# Side-chain substitutions in a minibinder against ribonuclease VapC

The binder covered a surface of ribonuclease VapC from Halobacteria formed by short helices and their adjoining loops. Two tyrosines and two tryptophans lay there among lysines and many acidic residues.

Target sequence: MKVLDANFLIDYLKGDEAVKEFYEANGDESEQWVVPVPAYAEVLVGEGNLPAGDVEGARADLAWTEKHAVDEHTAVLAGEIADEIGPEGPFLDGVDAIVAAVGRELDAPVVSTDGDLTHDETKKVVDTEDYRN

Starting binder (90 residues): SEEERKKRKKEIRKKSSEATEEAVKNAKNVKQAPIFVQEFEDFFRLNALVRFKDGSREEAEAIVDDDDDEEEVDEIIEELKEEVEEVAKR

Folding the sequences together gives this model.
């Protein structure tokens, strides 16, 4: 199981080779590719804000992923993760913290190239995998 | 123009995603089948990566040239869909 952030989805929609290579190199027969709903919303809102954007098209393009709804428990986990990173680590924004919380909730790595999610101090607390190495 | 090419890429991706999803909708053993649309200087490369529940994998590929018209693009995507349908029948 892999948990995907919004940047992974955006790079997938752009046809980024690193995303294709990561998908090809990763996952066994039971591999699930999970998108936290807030990350999914970021991508769809991005399409909706563009004059030439296509929300329905983005939904179709991402239909192969499984969506994970977030709840109060996820919010608590996000706060705990931010506290555990501590003062030497980055300040996670709300969506990055929720994505990390979904990773912890599902006991699955977060796939991201985000500097805060892949930061050395963050990696001490959250299992993260950079799709750009 | 770059704007026209970006719009064409989005349209190709949308049509390919819909075709691939339709091709596998009744396939009991397909886990997922993402479509990867890569842009090159003179063409787009479309790869449908089909993963089965048993862990096996199949791939279907198509090339859309910049000079293919809308009807030619639709035919290429239909051929890709047929290829995905064939690999999904196992």
């Amino acid at each position: 199981m892999k948990v995907l952030d919004a940047n992974f989805l955006i790079d997938y929609l752009k046809g980024d080779e690193a995303v294709k290579e990561f998908y090809e190199a990763n996952g066994d027969e039971s591999e699930q590719w999970v998108v936290p709903v807030p990350a999914y919303a970021e991508v769809l809102v991005g399409e909706g804000n563009l004059p030439a954007g296509d929300v329905e098209g983005a939904r179709a393009d991402l239909a192969w992923t499984e969506k994970h709804a977030v709840d109060e428990h996820t919010a608590v986990l996000a706060g705990e993760i931010a506290d555990e990173i501590g003062p030497e680590g980055p300040f996670l924004d709300g969506v990055d913290a929720i994505v990390a919380a979904v990773g912890r909730e599902l006991d699955a790595p977060v796939v991201s190239t985000d500097g805060d999610l892949t930061h050395d101090e963050t990696k001490k607390v959250v299992d993260t995998e950079d799709y750009r190495n | 123009s770059e704007e026209e090419r970006k719009k064409r890429k989005k349209e190709i991706r949308k049509k390919s995603s819909e075709a691939t999803e339709e091709a596998v909708k009744n396939a009991k053993n397909v886990k997922q089948a993402p479509i990867f649309v890569q842009e090159f200087e003179d063409f787009f490369r479309l790869n449908a990566l089909v993963r089965f529940k048993d862990g096996s994998r199949e791939e279907a590929e198509a090339i859309v040239d910049d000079d293919d018209d809308e009807e030619e693009v639709d035919e290429i995507i239909e051929e890709l869909k047929e290829e995905v349908e064939e690999v999904a029948k196992r």

The binder's first helix lay against target Leu13, Gly57 and Asp61. The following loop and first strand met target Tyr12, Tyr23 and Trp64, while the second and third strands reached target Lys20 through Gly27. A script chose the substitutions, and each mutant was built on and compared with the best design so far. All structures and outcomes were computed, with predicted complexes judged at their interface, and none was measured.

(1) The first mutant combined K31I and R51Y. Binder Lys31, in the loop, had rested on target Glu31. Binder Arg51, in the second strand, had hydrogen-bonded to target Tyr23 and to the backbone of Tyr23 and Asn26. Computed binding went down sharply. No reliable complex was predicted, and the two substitutions could not be judged separately.

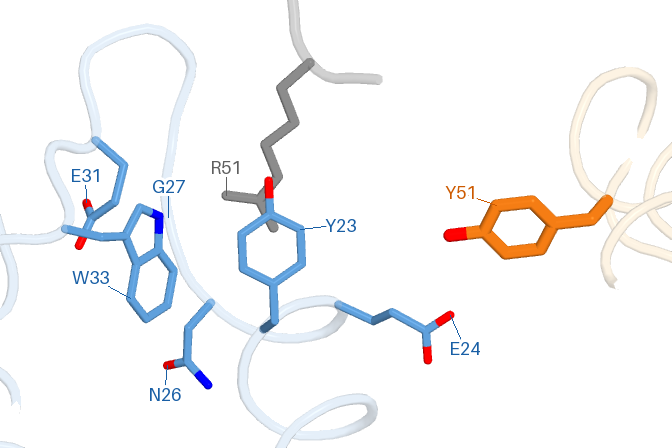
R51Y overlaid on the earlier pose near target Tyr23 and Asn26, with the old side chain gray, the new one orange and target residues blue. Each close-up shows one of several predicted models, with close polar atoms joined by dashes; the text counts only contacts that most of the models share.

(2) I35L and F36M altered the first strand. Binder Ile35 had formed a backbone hydrogen bond to target Tyr12, and binder Phe36 had packed against target Tyr12, Val19, Lys20 and Tyr23. The mutant was expected to be a much weaker binder. Its placement was uncertain. Flexible methionine may have filled the site less well than a flat ring, although leucine could also have disturbed the strand.

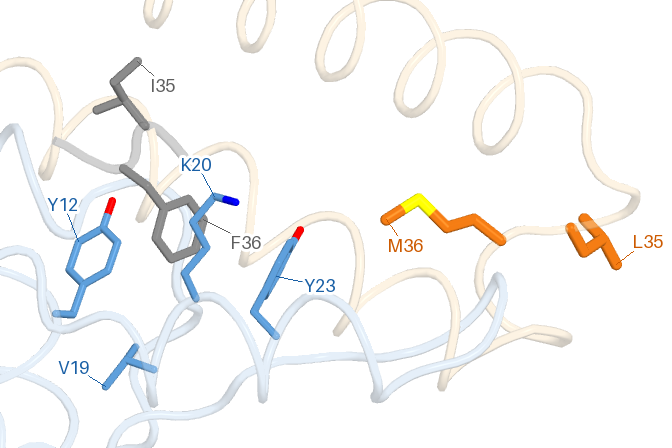
I35L and F36M overlaid on the earlier pose beside target Tyr12, Val19, Lys20 and Tyr23.

(3) R51F alone replaced the binder arginine that bonded to target Tyr23 and Asn26. Computed binding fell steeply, and no dependable pose emerged. Arginine can donate hydrogen bonds to the exposed carbonyls at a helix end, whereas phenylalanine cannot, and its rigid ring may also have fitted poorly.

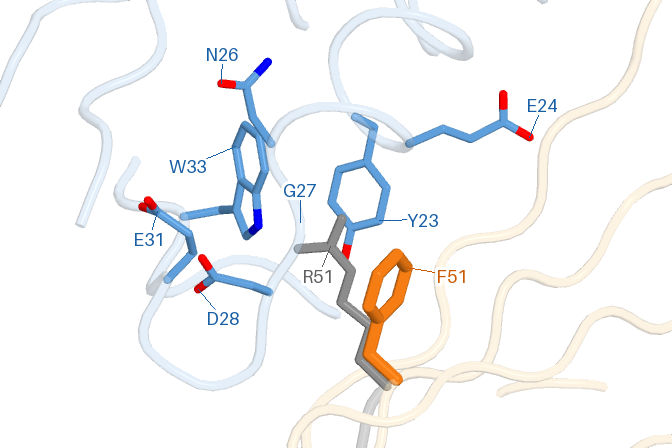
R51F near target Tyr23, Glu24, Asn26 and Gly27.

(4) Q32M was paired with R51T. Binder Gln32, in the loop, had hydrogen-bonded to target Tyr23, Trp33 and the Glu31 backbone, next to the Arg51 contacts with Tyr23 and Asn26. This mutant was expected to be a weaker binder. Met32 packed against target Tyr23, Trp33 and Trp64, while Thr51 kept a hydrogen bond to Tyr23 but none to the backbone. The added packing apparently did not repay the lost polar contacts.

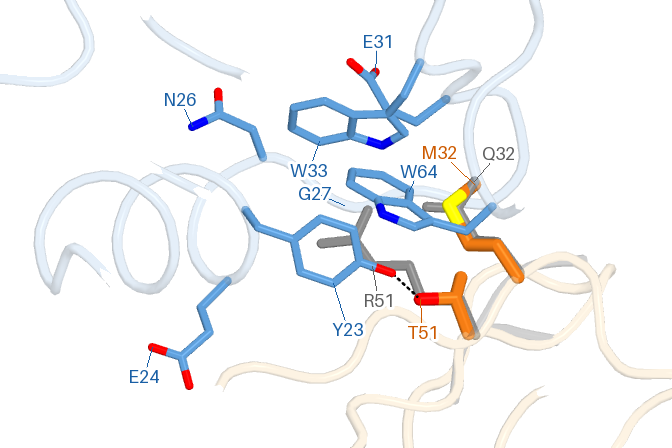
Q32M and R51T among target Tyr23, Asn26, Glu31, Trp33 and Trp64.

(5) Q32A shortened the binder glutamine that touched target Tyr23, Glu31 and Trp33. Computed binding went down. Ala32 only grazed target Tyr23 and Trp64, and binder Lys10 lost its salt bridge to target Glu47. A methyl group was probably too small to occupy the space beside these aromatic residues.

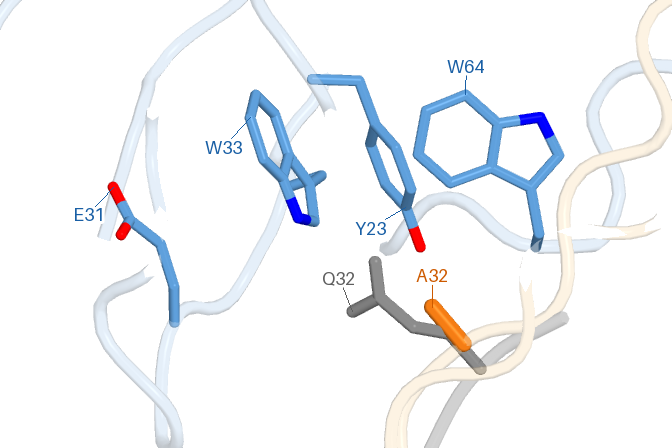
Q32A beside target Tyr23, Glu31, Trp33 and Trp64.

(6) K31R exchanged the binder lysine resting on target Glu31 for another basic residue. The mutant was expected to be a stronger binder and became the best design so far. Arg31 hydrogen-bonded to the backbone of target Glu29 and packed against Ser30, suggesting that its reach and extra donors suited this acidic loop. Binder Gln32 traded its bonds to target Tyr23 and Trp33 for packing on Trp64, so those bonds appeared dispensable.

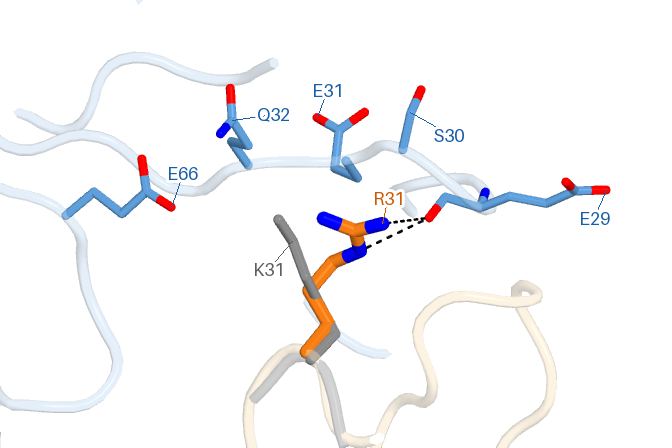
K31R beside target Glu29, Ser30 and Glu31.

(7) I35A trimmed the binder residue whose backbone bonded to target Tyr12. Computed binding dropped substantially, with no trustworthy pose. Alanine retains the same backbone groups, so the effect was probably indirect. Isoleucine's branched side chain favors strands and may have held this one in position, which would also fit the result with leucine in mutant 2.

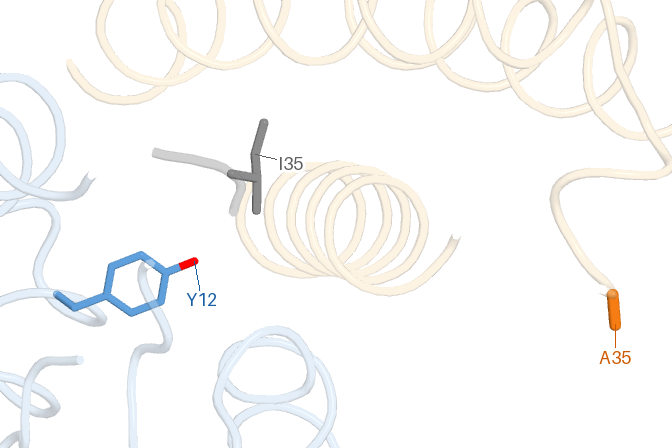
I35A overlaid on the earlier pose next to target Tyr12.

(8) E18I changed a binder glutamate in the first helix that had only brushed target Ala60. A much weaker binder was expected, and the complex could not be modelled with confidence. So marginal a contact did not explain the loss.

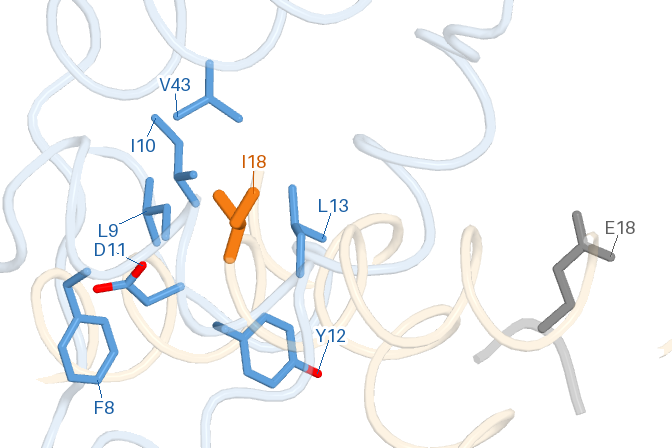
E18I overlaid on the earlier pose, with target Asp11, Tyr12 and Leu13 among the residues drawn.

(9) N47S and R51F both lay in the second strand. Binder Asn47 had packed against target Lys20, and Arg51 had bonded to the backbone of target Tyr23 and Asn26. Computed binding went down by a wide margin, leaving no credible pose. R51F had done the same alone, so little could be inferred about serine.

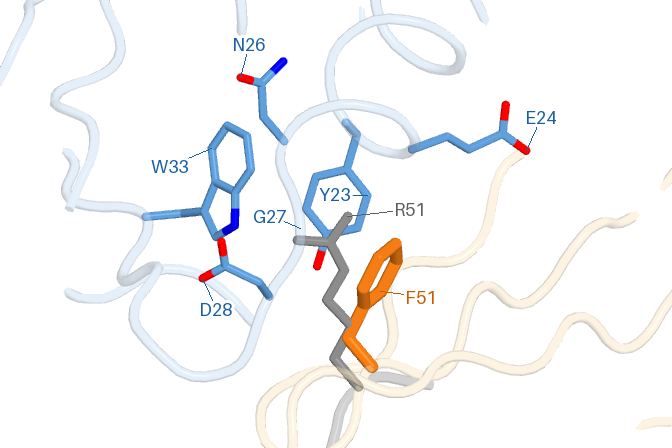
R51F beside target Tyr23, Asn26 and Gly27.

(10) S17N replaced a binder serine in the first helix that hydrogen-bonded to target Asp61. Computed binding was essentially unchanged, and the substitution was not kept. Asn17 made only glancing contact with target Ala60 and Asp61, while binder Gln32 regained its bonds to target Tyr23 and Trp33. Either the serine's bond mattered little or these shifts offset its loss.

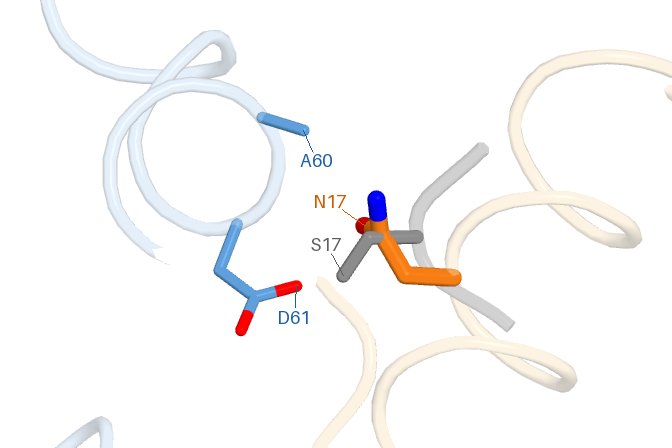
S17N beside target Ala60 and Asp61.

(11) R13F was combined with F36I. Binder Arg13, in the first helix, had bonded to the backbone of target Tyr12 and Leu13 and packed against Leu13 and Asp61. Phe36 had lain among target Tyr12, Val19, Lys20 and Tyr23. The pair was expected to give a far weaker binder. No convincing complex formed in the prediction, and either the lost hydrogen-bond donors or the lost ring could have been responsible.

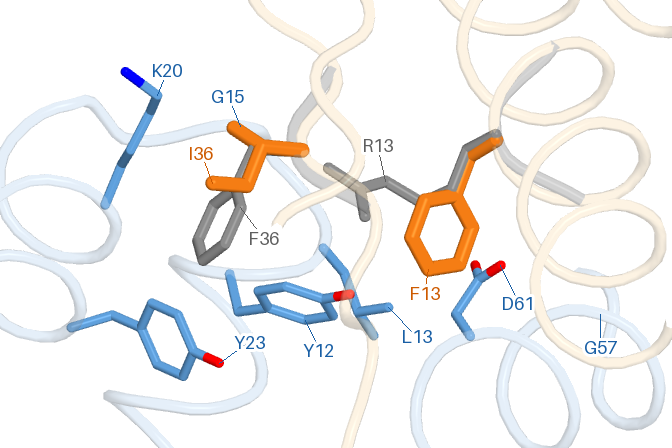
R13F and F36I overlaid on the earlier pose near target Tyr12, Leu13, Tyr23 and Asp61.

(12) R31W replaced the binder arginine that contacted target Glu29 and Ser30. Computed binding went down markedly. Trp31 nevertheless packed against target Ser30, Glu31 and Gln32 and bonded to the Glu31 backbone. Binder Pro34 lost contact with target Tyr12, and binder Gln32 with Trp64. The bulky, uncharged ring may have displaced the binder loop while matching the acidic surface poorly.

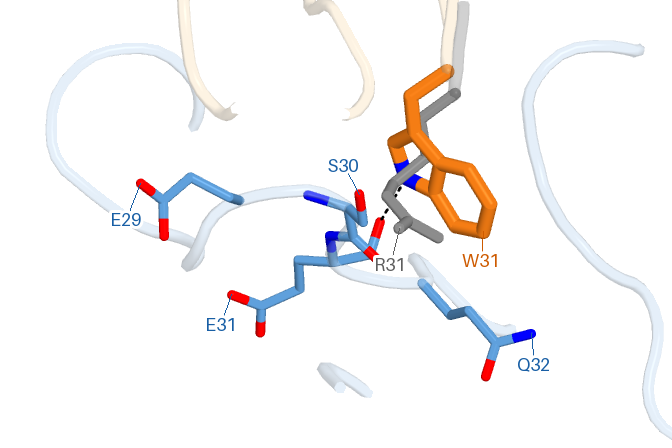
R31W against target Glu29, Ser30, Glu31 and Gln32.

(13) P34V changed the binder proline just before the first strand, which had packed against target Tyr12, Tyr23 and Trp64. The result was expected to be a weaker binder. Val34 touched the same residues, so its contacts offered no clear explanation. Proline restricts the backbone and may have helped shape the loop in advance.

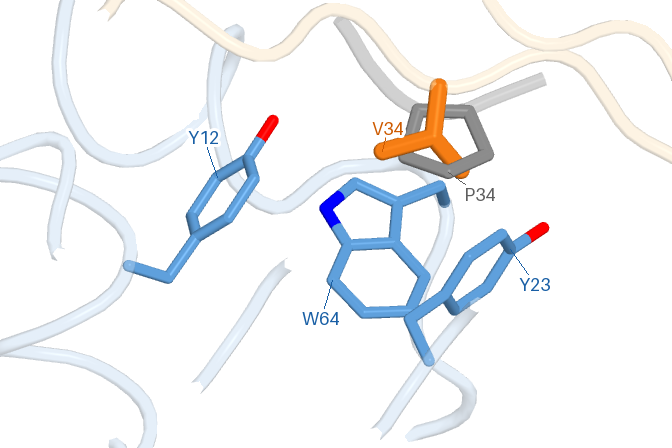
P34V among target Tyr12, Tyr23 and Trp64.

(14) Q38F and L49V were made together. Binder Gln38, in the first strand, had scarcely reached target Gly15, Glu17 and Lys20. Binder Leu49, in the second, had contacted target Lys20, Tyr23 and Glu24. Computed binding went up, and both substitutions were carried forward. Phe38 packed against the residues glutamine had skimmed, Val49 touched only Tyr23, and binder Arg13 gained a salt bridge to target Asp61. The ring may have covered exposed backbone and side-chain carbons, and valine may have steadied its strand, but neither was tested alone.

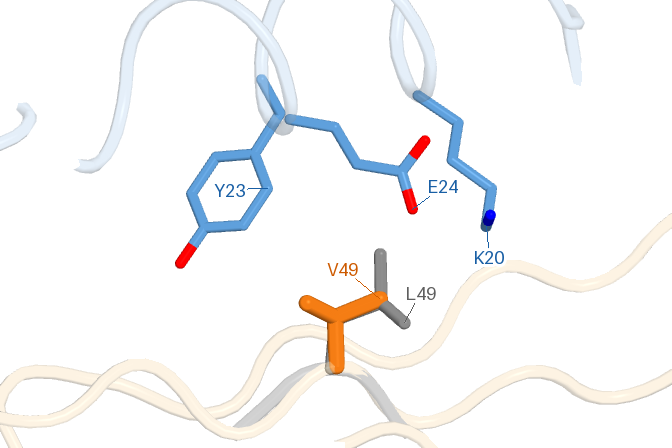
L49V beside target Lys20, Tyr23 and Glu24.

(15) R45Y replaced a second-strand binder arginine that lay just within reach of target Glu17. This was expected to be a considerably weaker binder. Tyr45 found no consistent target contact, and binder Glu59 lost a salt bridge to target Lys20. Removing a positive charge near Glu17 may have mattered more than the light contact suggested.

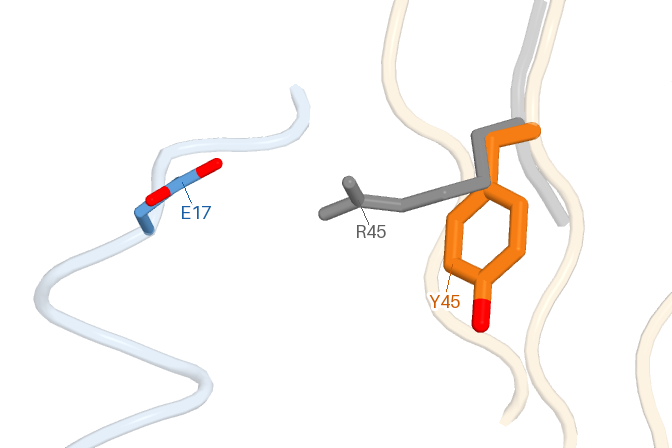
R45Y near target Glu17.

(16) K9F and K14T replaced two lysines in the first helix. Binder Lys9 had bonded to the backbone of target Lys14, and binder Lys14 had packed against target Gly57 and formed a salt bridge with Glu56. Computed binding rose, making this the best design so far. Phe9 packed against target Lys14, while Thr14 stayed on Gly57 and hydrogen-bonded to Asp61. A ring can cover a lysine's hydrocarbon stem, and a compact residue may sit well against glycine, but their separate contributions remained unknown.

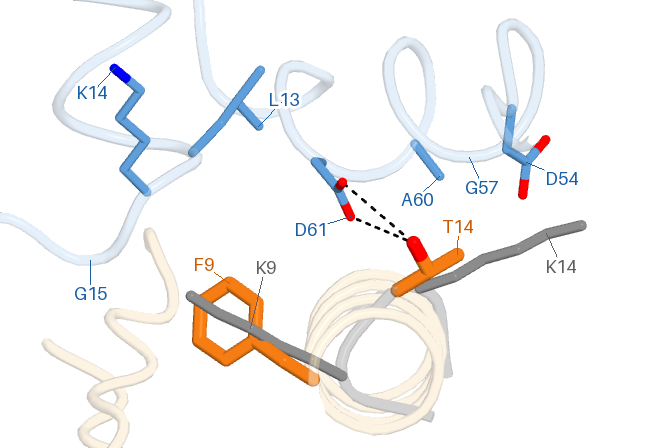
K9F and K14T near target Lys14, Gly57 and Asp61.

(17) T14V put a methyl group in place of the hydroxyl of binder Thr14, which had contacted target Gly57 and Asp61. Computed binding stayed about level, and threonine was retained. Val14 still packed against Gly57 without bonding to Asp61, suggesting that this hydrogen bond added little.

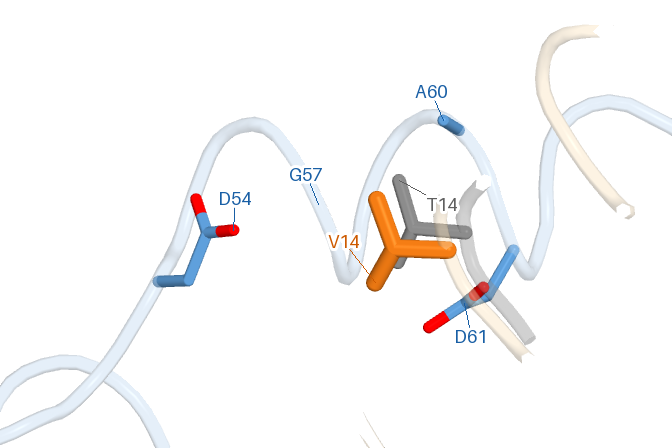
T14V beside target Gly57 and Asp61.

The best design overall was mutant 16, carrying K9F, K14T, K31R, Q38F and L49V. Its interface was predicted with confidence, and it was expected to be a much stronger binder than the starting design.

Final binder: SEEERKKRFKEIRTKSSEATEEAVKNAKNVRQAPIFVFEFEDFFRLNAVVRFKDGSREEAEAIVDDDDDEEEVDEIIEELKEEVEEVAKR

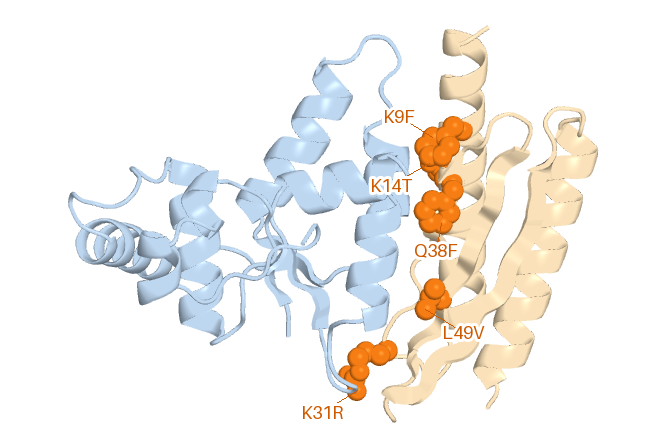
The final complex, with the target pale blue, the binder pale orange and side chains that differ from the start as orange spheres.

The predictions favored a nonpolar center, with binder Pro34 against target Tyr23 and Trp64, Ile35 holding the strand at Tyr12, and Phe36 among Tyr12, Val19, Lys20 and Tyr23. Beside these, glutamine at binder position 32 fared better than alanine. The evidence for Phe36, as for Arg13 near target Leu13 and Asp61, came only from paired substitutions.

Around that center, the predictions favored binder arginines at 31 for the acidic loop at target Glu29, at 51 for the backbone around Tyr23, and at 45 for Glu17. Also favored, though only as pairs, were Phe38 with Val49 over target Gly15 through Tyr23, and Phe9 with Thr14 against target Lys14 and Gly57. Binder position 14 tolerated valine, and 17 tolerated asparagine. The changes to avoid, by these predictions, were aromatic replacements for the arginines, alanine at 32 or 35, valine at 34 and isoleucine at 18.